A phenylalanine lies exposed on a strand of the target, a protein containing a HicB-like antitoxin domain. Around it are neighbouring strands, a helix bearing leucine and tyrosine, and loops with several acidic side chains.

Target sequence: MLYPVYIHPGDNKHAHGVTFPDFPGCFSAADSWEELPAKIQEAVELYFEGETMEIPPPTPLEELVQRPEFEGGVWMMVDIDFSRVRPKAVRINISLPEALVRRIDEYAKAHQMSRSGFLAKVAEEAMRKKHN

The binder is a 65-residue miniprotein that meets this surface with two helices.

Starting sequence: SDEIIRKFIRKLEDAFYDFRRNIRQQAQKQGKKEGLPAEELARHLKFFAKVLRRLLEEFEEALSQ

Predicted starting complex, target first:
């Protein structure tokens, strides 16, 4: 899907910097113009990693070029692949102790998430954790 | 190993520079005097934390070679 990104051209001191109008807080950079698409894809994948938020739609470029905070740089339209960011959910059957399921449901409800949302989050965090 | 440390420090500096630029740009959009609302600041910090974590992982892996 095509998204507008704002490039701050680099110099001898700094790489080419990337601002994402549609992804607040995301940033990227590359030492060369040719590397930018790959670095942008990596940054967006990292931005949405472990997140359940909806992916914001792209803001029209004709609107963005009117904003005064974007000066001295260059606009690019970049094709971002979200297939690895939002994998299709798969239905599974599992068996857990009844008391544990109740505790999971109480916790999930208190944090405004589903049972499956809680389990996915905990599983990802556990697999990301380094044990040696 | 001197090369590995210099690369890590360079990447930290670049990440911090980019983080600061995003904060300033967002503040300009909002009239910049009062800083960012807590929710917006949290989004910026969250991504920055992910970048730092990834850099530390890369550094640790490089040292173990």
């Amino acid at each position: 899907m095509l998204y507008p990104v704002y490039i701050h051209p680099g110099d001898n001191k700094h790489a080419h910097g990337v601002t994402f109008p549609d992804f607040p807080g995301c940033f990227s950079a590359a030492d060369s113009w040719e590397e930018l698409p790959a670095k942008i894809q990596e940054a967006v994948e990292l931005y949405f990693e472990g997140e359940t938020m909806e992916i914001p739609p792209p803001t029209p470029l004709e609107e963005l070029v009117q904003r005064p905070e974007f000066e001295g740089g260059v606009w690019m339209m970049v094709d971002i692949d979200f297939s690895r960011v939002r994998p299709k959910a798969v239905r599974i059957n599992i068996s857990l102790p009844e008391a544990l399921v109740r505790r999971i449901d109480e916790y999930a409800k208190a944090h405004q998430m589903s049972r499956s949302g809680f389990l996915a989050k905990v599983a990802e965090e556990a697999m990301r954790k380094k044990h040696n | 190993s001197d090369e590995i440390i210099r690369k890590f420090i360079r990447k930290l500096e670049d990440a911090f520079y980019d983080f600061r630029r995003n904060i300033r740009q967002q503040a300009q959009k909002q009239g910049k005097k009062e800083g960012l609302p807590a929710e917006e600041l949290a989004r910026h910090l969250k991504f920055f934390a992910k970048v730092l974590r990834r850099l530390l992982e890369e550094f640790e892996e490089a040292l173990s070679q």

That phenylalanine, target Phe27, initially touches binder Asp18 and Phe19 on helix 1 and Phe47, Phe48 and Val51 on helix 2. Each design below makes swaps in the working design, the best so far, and is compared with it. All structures and changes in binding are predictions, not measurements.

## Design 1

N22T/H44N/F47W greatly reduces predicted binding. On helix 2, Trp47 reaches target Ala43 but leaves Gly25, which Asn44 only grazes. On helix 1, Thr22 hydrogen bonds to the target backbone at Gly25 instead of Cys26, and Gln25 loses its bond to target Thr19. The bulkier indole may shift the binder, but no swap can be blamed alone.

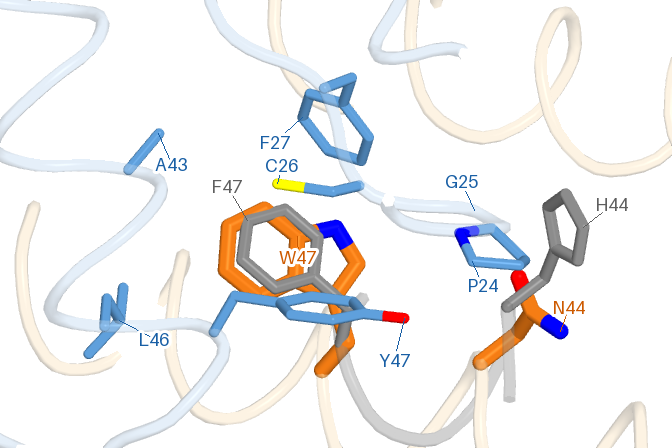
F47W and H44N beside target Gly25, Phe27 and Tyr47, with old side chains gray, new ones orange and target residues blue. In every panel, a dashed line is a polar contact in that particular model; a bond that most other predictions lack is treated as absent in the text.

## Design 2

With Y17F/R21N/R43K/E57I, the modelled interaction gets weaker. Binder Tyr17 and Arg21 rest against target His14 and His8 respectively, and their replacements hold neither contact. Positions 43 and 57 on helix 2 make little or no contact either way, so the losses on helix 1 are the likelier cause.

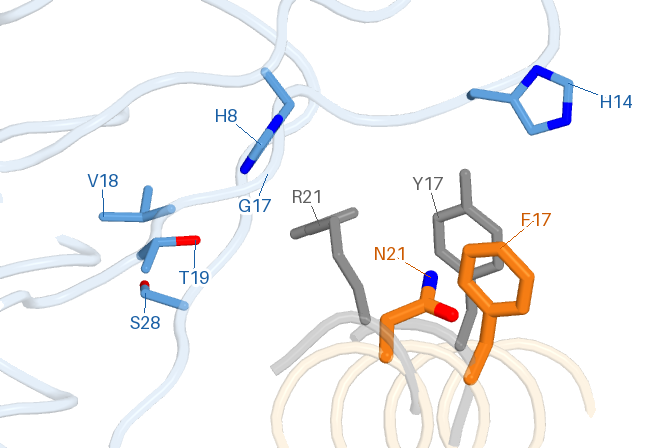
R21N and Y17F near target His8 and His14.

## Design 3

D18M is predicted to stabilize the complex. Binder Asp18 touches only target Phe27, whereas methionine also reaches Gly17 and Val18 on the adjoining strand. A flexible nonpolar chain probably suits this patch better than a carboxylate, which is costly to remove from water. Met18 enters the working design.

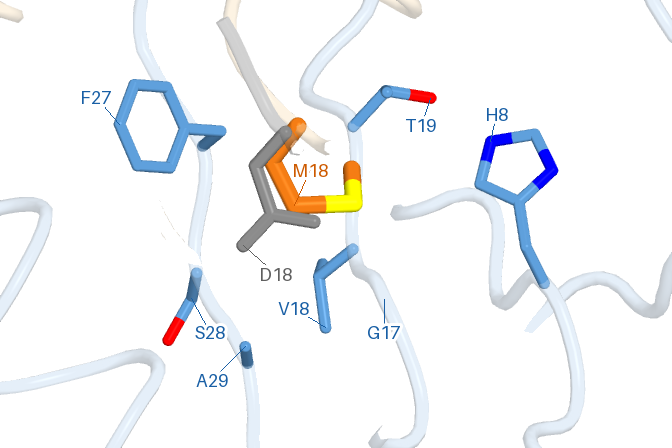
D18M beside target Gly17, Val18 and Phe27.

## Design 4

M18S/F47I/V51F scores far below the working design. The binder cannot be placed reliably, so its new contacts are unknown. All three original side chains touch target Phe27, and shrinking two while enlarging the third plausibly spoils the fit around that ring.

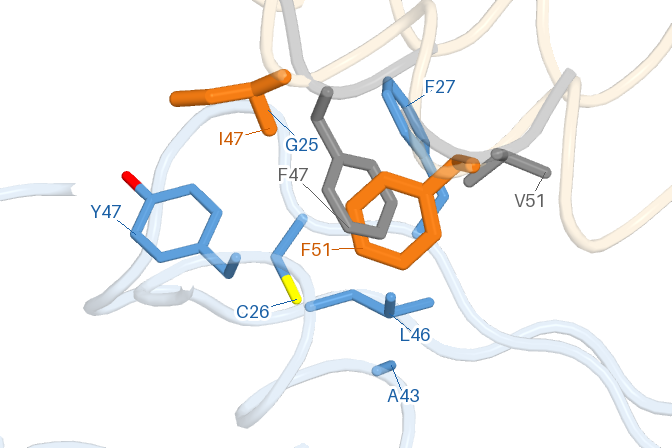
F47I and V51F with target Phe27, Leu46 and Tyr47.

## Design 5

For Y17H/N22V/E58R, predicted affinity is higher. Binder Val22 gives up asparagine's hydrogen bonds to the target backbone and nestles against Thr19, Gly25 and Phe27. On helix 2, Arg58 forms a salt bridge with target Glu42 despite nearby Lys39, where glutamate had no steady partner. Binder His17 loses tyrosine's contact with target His14. The new packing and the charge pair may both help, and all three swaps are carried forward.

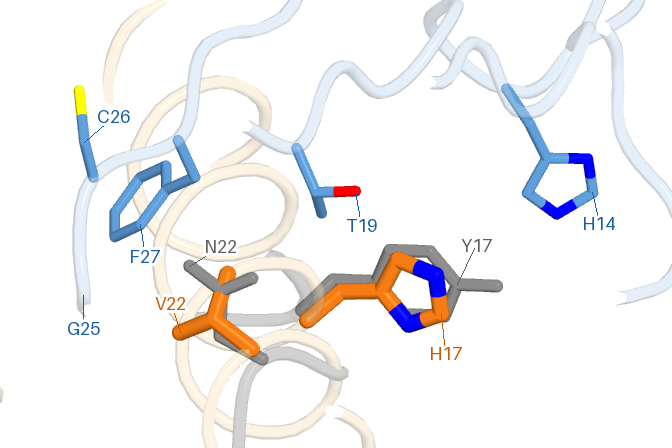
N22V and Y17H near target His14, Thr19, Gly25 and Phe27.

## Design 6

A15V/R21K/Q28T/F47Y leaves predicted binding essentially unchanged. Binder Tyr47 keeps phenylalanine's packing and adds a hydrogen bond to the backbone of target Phe27, a residue that Val15 touches as alanine did. Binder Lys21 still leans on target His8, without arginine's hydrogen bond, and Thr28 adds contact with target Pro68. The swaps may each be neutral or may offset one another, and none is kept.

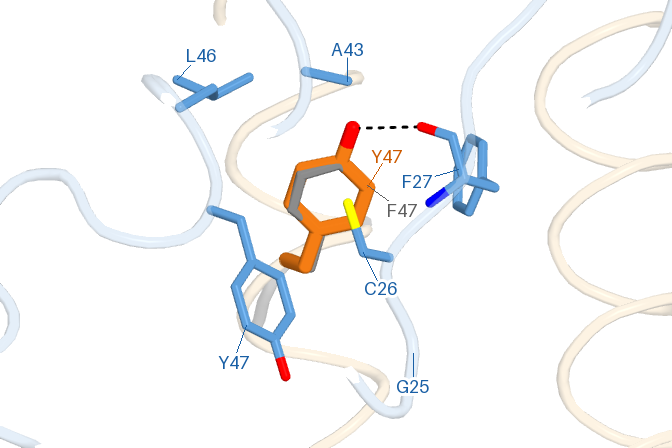
F47Y among target Cys26, Phe27, Leu46 and Tyr47.

## Design 7

H44Q is predicted to destabilize the complex. Binder His44 lies against the target loop at Pro24 and Gly25 and hydrogen bonds to the Gly25 backbone. Glutamine keeps only the Gly25 packing, perhaps leaving a polar amide against the loop with no bond to repay its lost hydration.

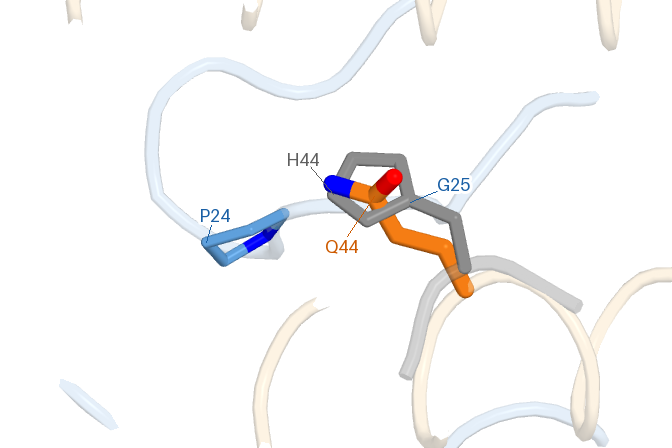
H44Q beside target Pro24 and Gly25.

## Design 8

After R21Q/F47V/R58N, predicted affinity is lower. Binder Gln21 lets go of target His8 and Thr19, and Asn58 loses the salt bridge to target Glu42. Binder Val47 touches target Gly25 and Tyr47 but falls short of Cys26, Phe27 and Leu46. Any of these losses could contribute.

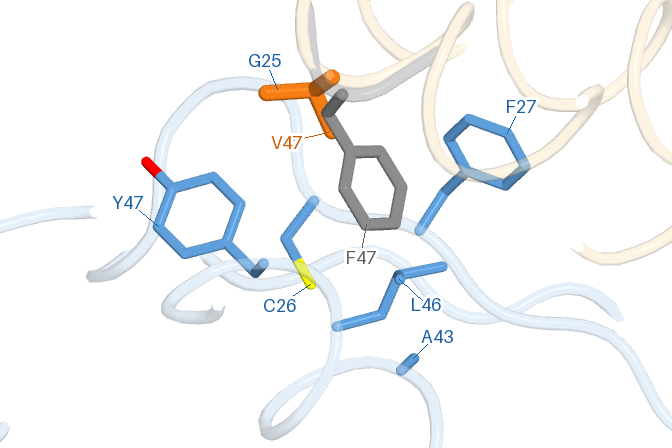
F47V with target Gly25, Phe27, Leu46 and Tyr47.

## Design 9

R21I scores level with the working design and is not adopted. Isoleucine stays against target His8 but gives up arginine's hydrogen bond to it and the contact with Thr19. This suggests that covering the histidine ring matters more here than charge or hydrogen bonding.

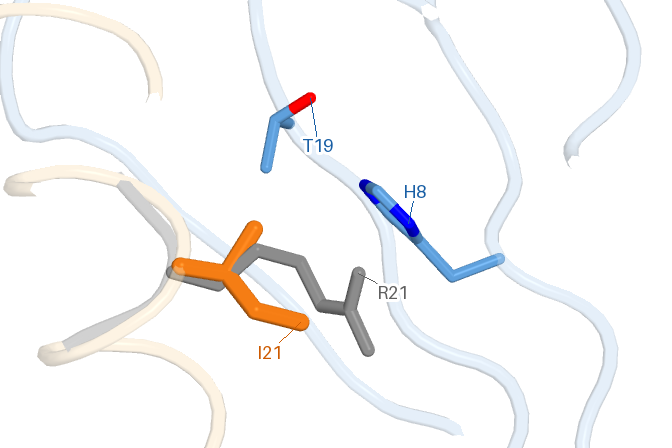
R21I near target His8 and Thr19, with the old binder laid onto the new pose.

## Design 10

With A15Q/V22A/Q28F/K50Y, the modelled interaction gets much weaker. Binder Lys50 hydrogen bonds to the backbone of target Leu46, Tyr47 and Glu49 and pairs with Glu51, whereas tyrosine merely brushes Leu46. An ammonium group suits the free carbonyls at a helix end, making its removal a likely cause, though not an isolated one. Binder Ala22 also loses target Thr19, while positions 15 and 28 keep their partners.

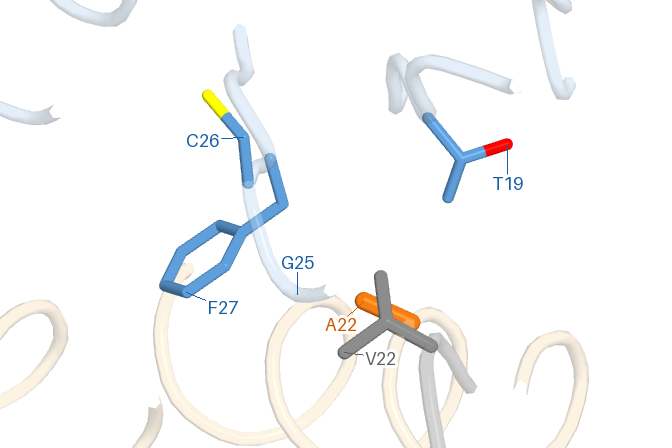
V22A beside target Thr19, Gly25 and Phe27.

## Design 11

K11R/V51A/R54D makes no appreciable difference to predicted binding. Binder Arg11 preserves the salt bridge to target Asp31, and Ala51 still reaches target Phe27. Binder Asp54 forfeits a salt bridge with target Glu49, which therefore appears dispensable. The working design stays as it is.

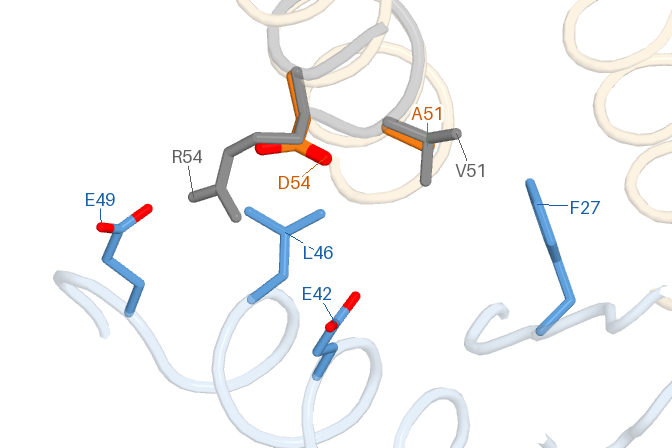
V51A and R54D near target Phe27, Leu46 and Glu49.

## Design 12

K11L/Q26K/R58E reduces predicted binding. Two salt bridges disappear, from binder position 11 to target Asp31 and from position 58 to target Glu42, while position 26 loses only a glancing contact. Together with Design 8, this hints that a positive charge at 58 is useful, although it never changes alone.

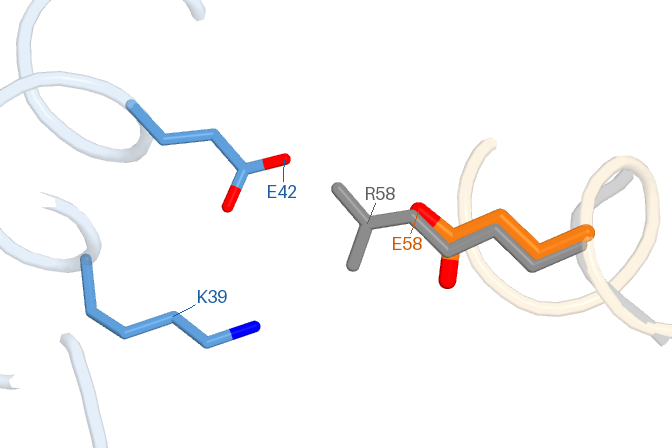
R58E near target Lys39 and Glu42.

## Design 13

R21I/Q26F/Q28I/R54M scores above the working design and replaces it. Binder Met54 trades the salt bridge with target Glu49 for nonpolar contact with Leu46, and Ile28 spans target Pro68 as well as Glu69. Binder Ile21 remains on target His8, while Phe26 finds no lasting partner. Since R21I alone was neutral, the added packing at 28 and 54 is a plausible source of the gain.

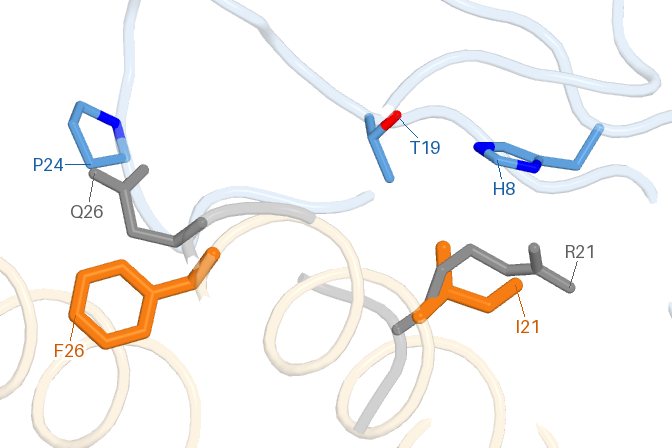
R21I and Q26F with target His8, Thr19 and Pro24.

## Design 14

With H44A, predicted affinity is about the same, and His44 is retained. Alanine loses the backbone hydrogen bond and only skims target Pro24 and Gly25, while binder Phe26 now meets Pro24 and may compensate. The histidine's bond thus seems unnecessary in this setting, and glutamine's earlier penalty may reflect a poorly accommodated amide.

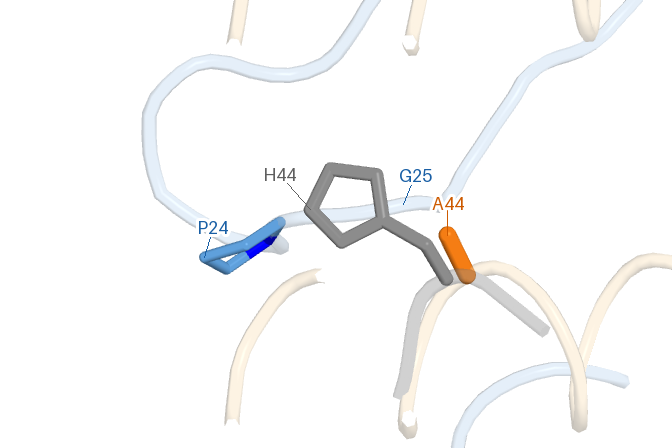
H44A beside target Pro24 and Gly25.

## Design 15

I21S weakens the modelled interaction. Serine makes no steady contact with target His8, and binder His17 slips off target His14, a contact regained in Design 13. The pattern at position 21 is consistent: arginine, lysine and isoleucine reach His8 and are tolerated, whereas asparagine, glutamine and serine lose it and appear only in lower-scoring designs.

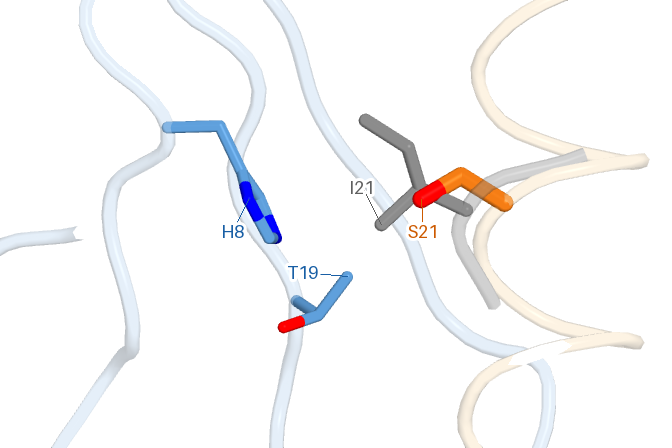
I21S near target His8 and Thr19.

## Design 16

F47L lowers predicted affinity. Binder Phe47 lies among target Gly25, Cys26, Phe27, Ala43, Leu46 and Tyr47, of which leucine keeps only Gly25 and Tyr47. This lone swap suggests that hydrophobicity is not enough, and that spanning the target's strand and helix takes the reach of a ring.

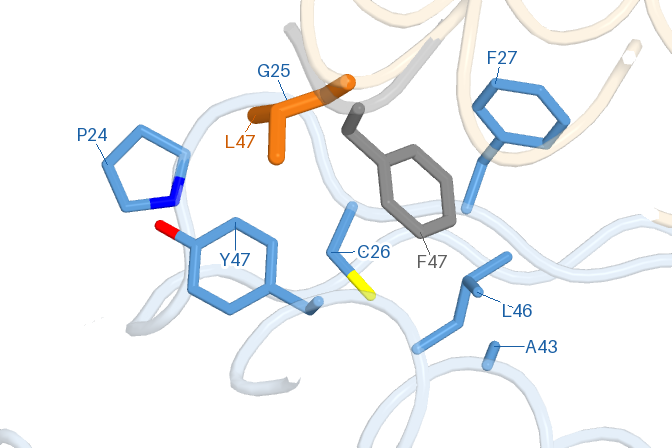
F47L among target Gly25, Phe27, Ala43, Leu46 and Tyr47.

## What the target favors

The best is Design 13, which carries Y17H/D18M/R21I/N22V/Q26F/Q28I/R54M/E58R. It scores far above the start, and its interface is predicted with confidence.

Final sequence: SDEIIRKFIRKLEDAFHMFRIVIRQFAIKQGKKEGLPAEELARHLKFFAKVLRMLLERFEEALSQ

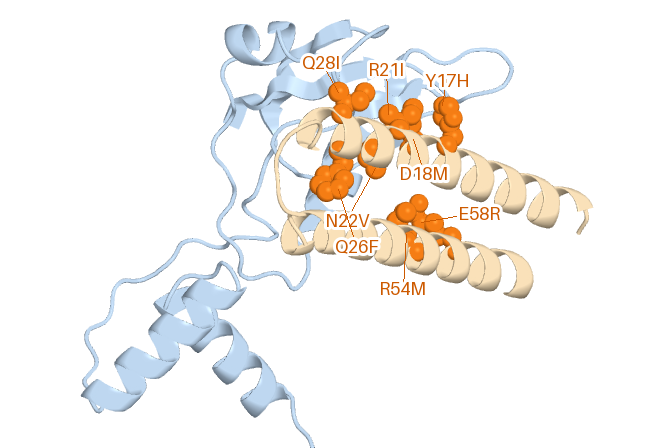
The final complex, with the target pale blue, the binder pale orange and side chains that differ from the start as orange spheres.

The predictions favor a nonpolar enclosure for target Phe27, with methionine at binder position 18, valine at 22 and a six-membered aromatic ring at 47. Binder Phe19 and Phe48 also line it but are never varied. Position 21 needs enough hydrocarbon to cover target His8, and nonpolar side chains at 28 and 54 appear to extend the packing usefully.

At the rim, grouped swaps point to lysine at binder position 50 for the target's helix end and Glu51, and to positive charges at 11 and 58 for target Asp31 and Glu42. Position 44 accepts histidine or alanine. The predictions argue against leucine at 47, serine at 21, aspartate at 18 and glutamine at 44, and, less directly, against tryptophan or other aliphatic residues at 47 and the loss of Lys50.